A minibinder against a heavy-metal-associated domain

A glutamine stands out from a helix of the target, a heavy-metal-associated domain-containing protein from Oligoflexus sp., and meets the sheet of a 94-residue minibinder. Every structure and binding outcome here comes from computation, not experiment.

Target: MYEFKVEGMSCGHCIQTITKTLNNLDQSAKVVADLASQTIKVESVQDPKLLAAEIEDAGYIVVSTRTL

Starting binder: PSEAAEYIRENLTRAEADGEGYGEVRANGGNEMYVFRPDPEDPNLVNVFKFRKIGDTTFEFIEQFYITREEFLEILEVAVERGFLSQEDLERYQ

Here is the predicted structure of the unmutated complex.
């Protein structure tokens, strides 16, 4: 499970955009978002670098990545 | 499906829309969030992304499904009726 700190993630629109791009990469991914901390937790078999790249391609900045 | 659209329409407690087919609706006392996107391949379909609130600011993605554009407009009509959107907001989708 990976945790990404994402700058600019402040609304449901942002969460949906990021969730969709991650689901395109891994349809089985479990995604939990927290607006207050601007973090996304992802359970996925994909490489966390690929997950982060997809978030950035969607127009957001990944500040940090952590393996949980 | 039509049953999900009816549930959302009957149970919405908050709505926001941007005039271009993007929208966010809360239901079930704010414990459910639905985000709406136009389908890129079919203008008569709207993608719905369902989230469940699991903390004060924490949301878990549950599922994606489709509703018709007509069903989406009906949801927005209820949102206007309940005072969450203006009639002007609704007209931008029509």
């Amino acid at each position: 499970m990976y945790e990404f700190k994402v700058e600019g993630m402040s609304c449901g629109h942002c969460i949906q955009t990021i969730t969709k791009t991650l689901n395109n990469l891994d349809q089985s991914a479990k995604v939990v978002a927290d607006l207050a901390s601007q973090t996304i937790k992802v359970e996925s078999v994909q490489d966390p670098k690929l997950l982060a790249a997809e978030i950035e391609d969607a127009g957001y900045i990944v500040v940090s990545t952590r393996t949980l | 499906p039509s049953e999900a659209a009816e549930y959302i329409r009957e149970n919405l407690t908050r709505a926001e829309a941007d005039g271009e087919g993007y929208g966010e609706v809360r239901a079930n006392g704010g414990n459910e969030m639905y985000v709406f996107r136009p389908d890129p391949e079919d203008p008569n379909l709207v993608n719905v992304f369902k989230f469940r609130k699991i903390g004060d600011t924490t949301f878990e993605f549950i599922e994606q499904f489709y509703i018709t554009r007509e069903e989406f407009l009906e949801i927005l009509e209820v949102a206007v009726e309940r005072g969450f959107l203006s009639q002007e907001d609704l007209e931008r989708y029509q």

That glutamine, Q16, initially touches the binder's V35, R37, F49 and F51. Nearby, the binder's fifth strand pairs with the target's backbone from V31 to L35. Each round alters the working design, the best so far, and is judged against it.

From what the model says, F51→M/F61→L likely diminishes binding. Both binder rings originally rest on the target's T19, with F51 also reaching I15 and Q16. The smaller replacements may cover this patch poorly, but the variant cannot be placed reliably.

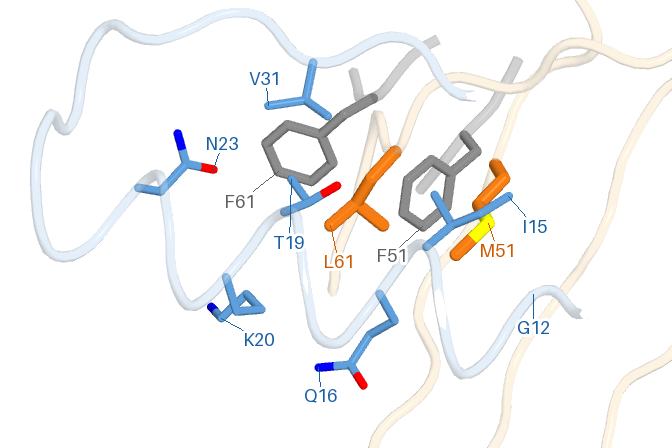
F51→M/F61→L near target I15, Q16 and T19, with old side chains gray, new ones orange and target residues blue. The close-ups each come from a single predicted structure, whose polar contacts are dashed; some don't hold up in repeat predictions, and the text doesn't count them.

The predicted outcome for F49→R/F61→V is a loss. Binder F49, on the fourth strand, lies against the target's Q16 and K20. Arginine would bring like charges together, and valine shortens the reach toward T19, though the uncertain pose confirms neither explanation.

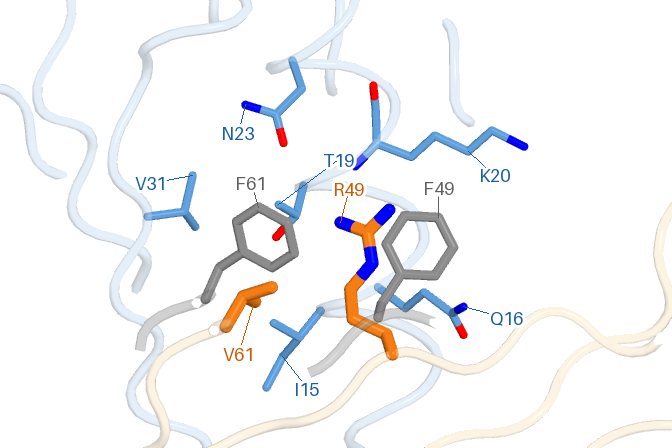
F49→R/F61→V near target Q16, T19 and K20.

Next comes R37→E, and the computed verdict is strongly stabilizing for binding. On the binder's third strand, arginine hydrogen-bonds to the target's H13 and Q16. Glutamate keeps a bond to Q16 and forms a salt bridge with K20, while binder Y22 settles against H13. Removing a positive charge near the lysine plausibly helps. The swap joins the working design.

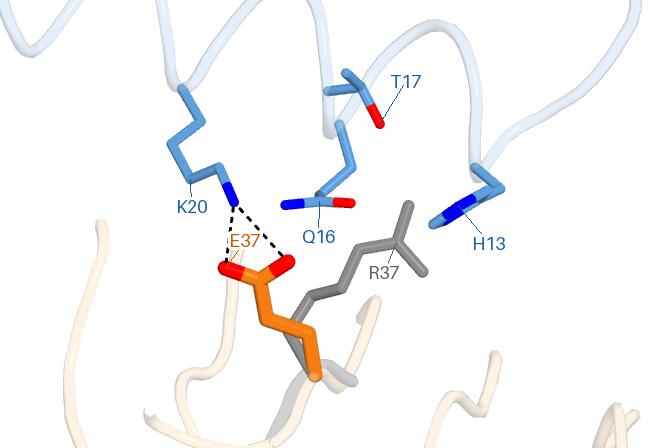
R37→E with target H13, Q16 and K20.

Following E24→Y, the modelled complex shows impaired binding. The second-strand glutamate only grazes the target's G12 and H13, and tyrosine finds no lasting contact. So small a change in contacts leaves the loss unexplained.

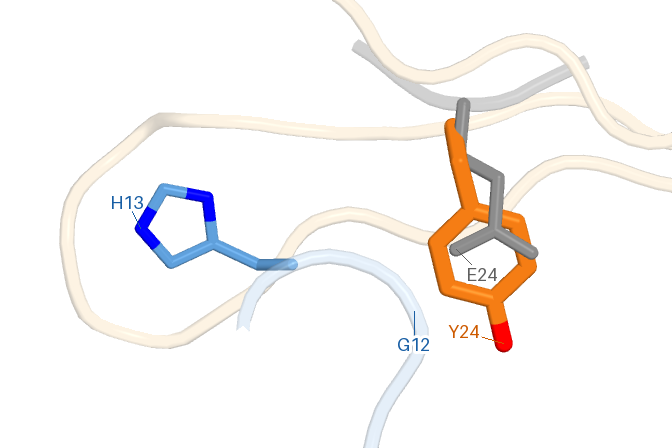
E24→Y with target G12 and H13.

By the model's account, F51→G/Q64→N likely weakens binding greatly. No dependable pose emerges. Binder Q64 has no stable contact at this stage, so suspicion falls on glycine, which strips the ring from the target's I15 and T19 and may loosen the fourth strand.

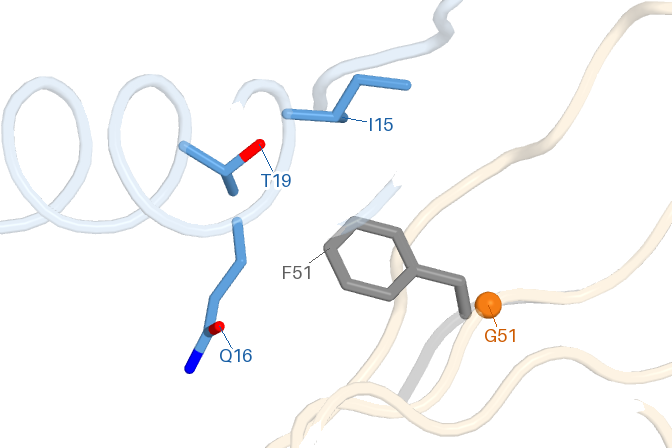
F51→G with target I15, Q16 and T19.

For E37→R/F49→I, the expected result is a loss. Isoleucine still touches the target's Q16 and K20, but the restored arginine gives up the salt bridge and bonds to T17. New bonds from binder Q64 to target K20 and N23 do not compensate. This fits the earlier preference against arginine, although isoleucine may share the cost.

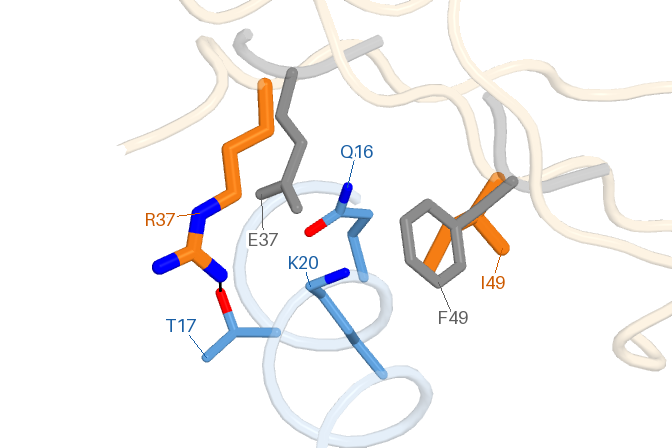
E37→R/F49→I with target Q16, T17 and K20.

The swaps V35→T/D89→V are predicted to stabilize binding. Threonine, shaped like valine and comfortable in a strand, keeps the packing on the target's Q16 and adds a hydrogen bond. The binder's F36 backbone also bonds to Q16, while E37 loses its own bond there. Position 89, in the binder's third helix, makes no sustained contact, so threonine is the likelier contributor, though untested alone. Both swaps are kept.

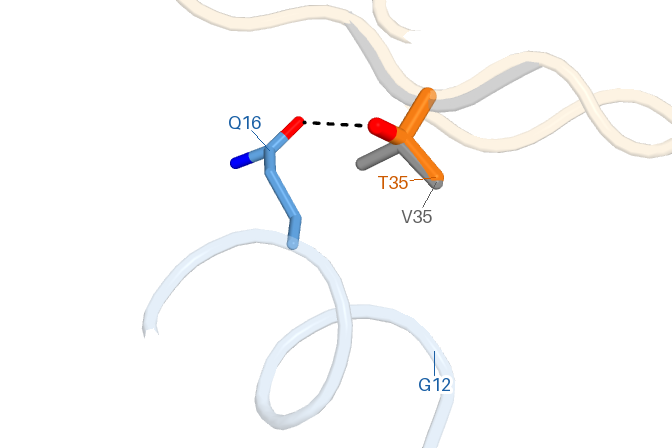
V35→T with target G12 and Q16.

After Y22→G/T35→L, the complex shows severely impaired binding in the model. The binder's loop tyrosine packs on the target's H13 and Q16 and hydrogen-bonds to the backbone of G12 and H13; glycine does none of this. Leucine touches G12 and Q16 but cannot supply threonine's hydrogen bond, and the binder's F36 bond disappears too. Either swap could be responsible.

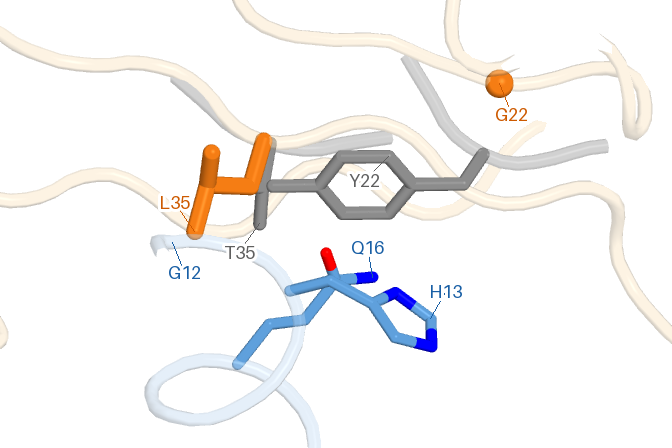
Y22→G/T35→L with target G12, H13 and Q16.

From what the model says, T58→V likely has little effect on binding. This fifth-strand position trades a hydrogen bond to the target's D34 for simple packing. The bond seems dispensable, perhaps because binder T57 also engages D34. The working design keeps threonine.

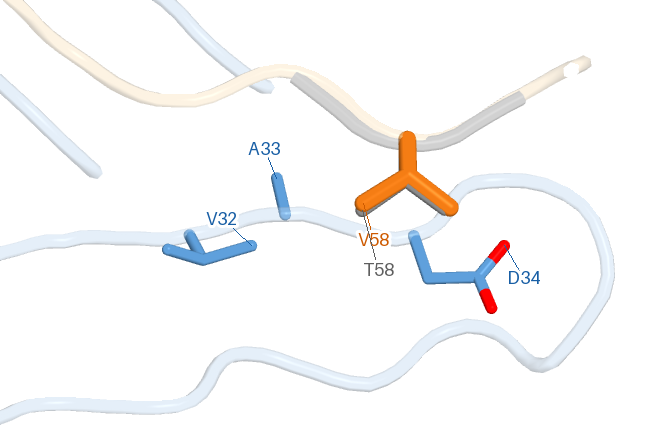
T58→V with target V32, A33 and D34.

The computed outcome for F61→L is a large loss. Leucine preserves the backbone bond to the target's V31 and the contact with T19, but no longer reaches N23. This lone swap suggests that the broad ring is needed to span both helix residues.

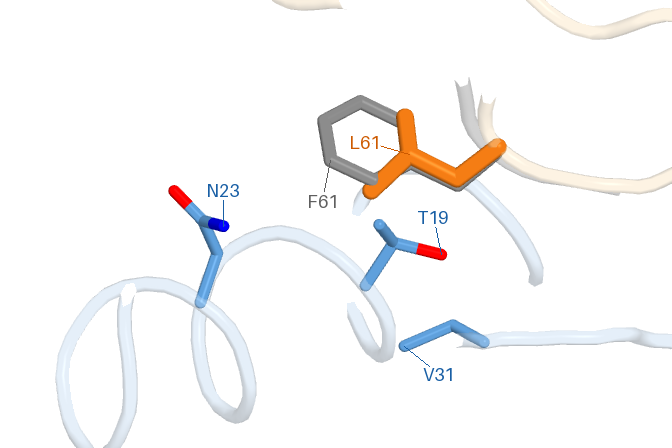
F61→L with target T19, N23 and V31.

For E3→R/G23→A, the predicted verdict is stabilizing. Neither binder position, in the first helix and second strand respectively, holds a contact with the target before or after. Binder E37 regains its hydrogen bond to target Q16. Alanine might stiffen the strand beside Y22, but the contacts do not establish a cause. Both swaps are carried forward.

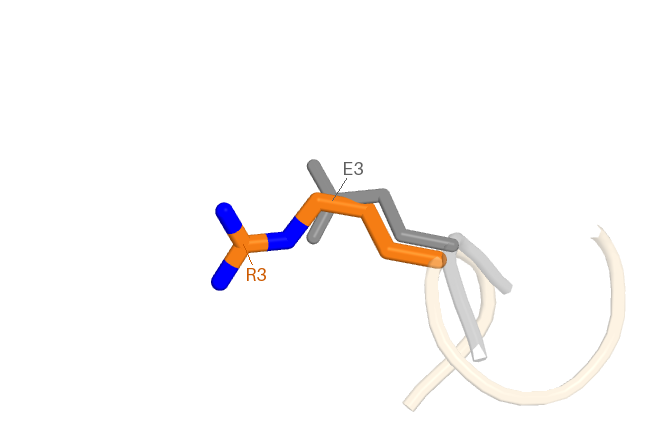
E3→R, with no target residue close enough to be drawn.

Following Y22→S/E60→L, modelled binding is greatly impaired. Leucine rests on the target's V32 just as glutamate does. Serine, however, merely brushes H13, losing the tyrosine's packing and its bonds to the target backbone, and binder F36 and E37 lose their bonds to Q16. Tyrosine's removal is again the natural suspect, and again not isolated.

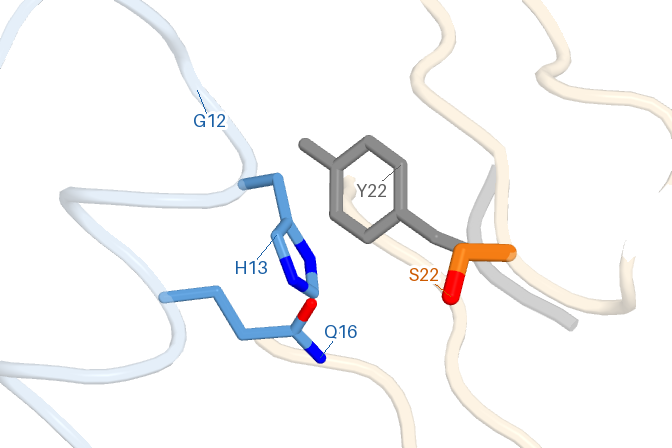
Y22→S with target G12, H13 and Q16.

The model suggests that E37→T leaves binding about the same. Threonine hardly reaches the target's Q16, the K20 salt bridge vanishes, and binder T35 and F36 lose their bonds to Q16, while F49 gains contact with target T19. These polar links thus appear negotiable, and glutamate's earlier gain may owe much to removing arginine. E37 stays.

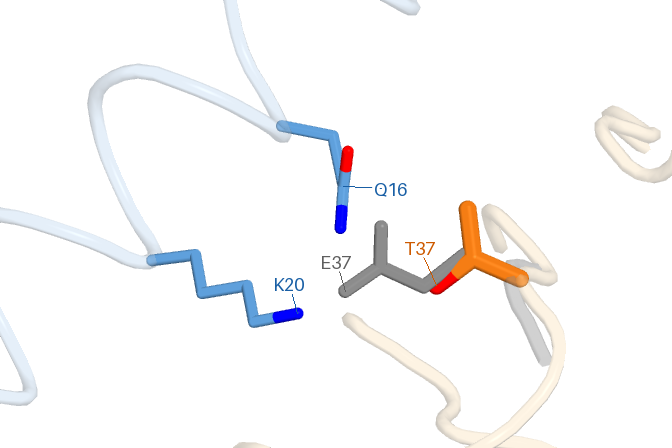
E37→T with target Q16 and K20.

The predicted outcome for F49→W/F61→L is a heavy loss. Tryptophan covers the target's Q16 and K20 as phenylalanine does, while leucine again falls short of N23. Since F61→L is costly alone, this shows only that the larger ring offers no rescue.

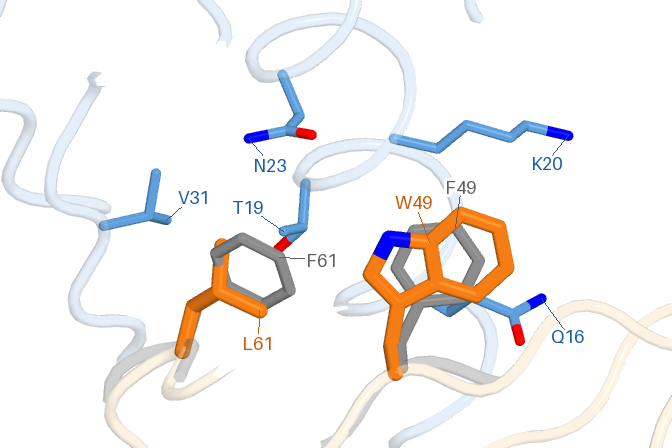
F49→W/F61→L with target Q16, T19, K20 and N23.

With F51→V/F59→M, the computed verdict is strongly destabilizing, and the docking is uncertain. Valine offers less surface to the target's I15 and T19. Binder F59 bonds to target A33 through its backbone, which methionine could also do, though its ring may support the fold.

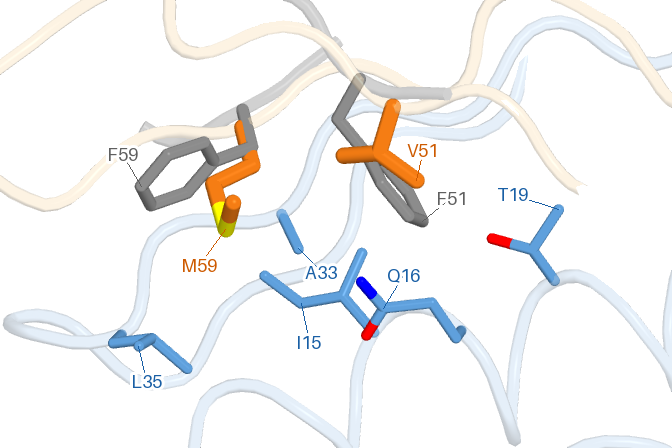
F51→V/F59→M with target I15, T19 and A33.

After E24→A/F61→H, the modelled complex binds much less well. Alanine loses glutamate's faint touch on the target's G12 and H13. Histidine keeps the T19 contact and V31 backbone bond and hydrogen-bonds to N23, but binder Y22 loses its bond to G12 and E37 its bond to Q16. A smaller, polar ring may suit this spot poorly, though alanine could contribute.

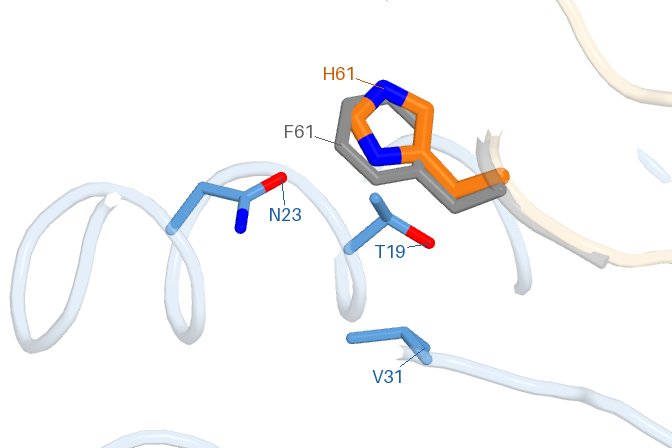
F61→H with target T19, N23 and V31.

The best design overall carries E3→R/G23→A/V35→T/R37→E/D89→V. It has a confidently modelled interface and is predicted to bind far better than the start.

Final binder: PSRAAEYIRENLTRAEADGEGYAEVRANGGNEMYTFEPDPEDPNLVNVFKFRKIGDTTFEFIEQFYITREEFLEILEVAVERGFLSQEVLERYQ

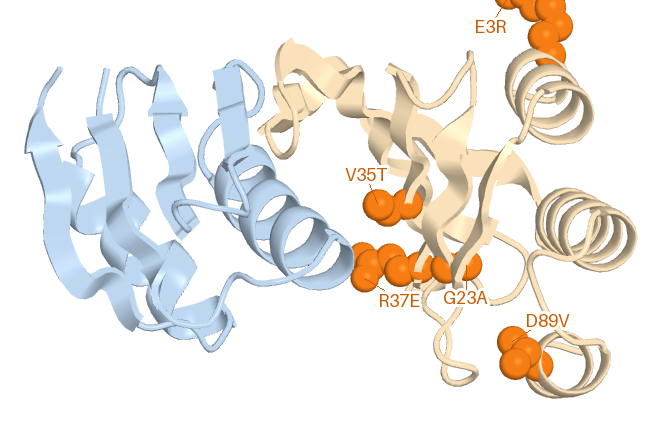
The whole final complex, with the target pale blue, the binder pale orange and side chains that differ from the start as orange spheres.

The predictions favor aromatic cover for the target's helix. The clearest case is binder F61 across T19 and N23. F51 over I15 and T19, F49 over Q16 and K20, and Y22 against G12 and H13 also look worth keeping, although each is changed only in combination. Around the target's Q16 and K20, the model favors threonine at binder position 35 and glutamate or threonine at 37. The binder's T57, F59 and F61 hold the backbone pairing, while position 58 accepts threonine or valine. What the predictions discourage is arginine near the target's K20 and trading the binder's interface rings for smaller side chains.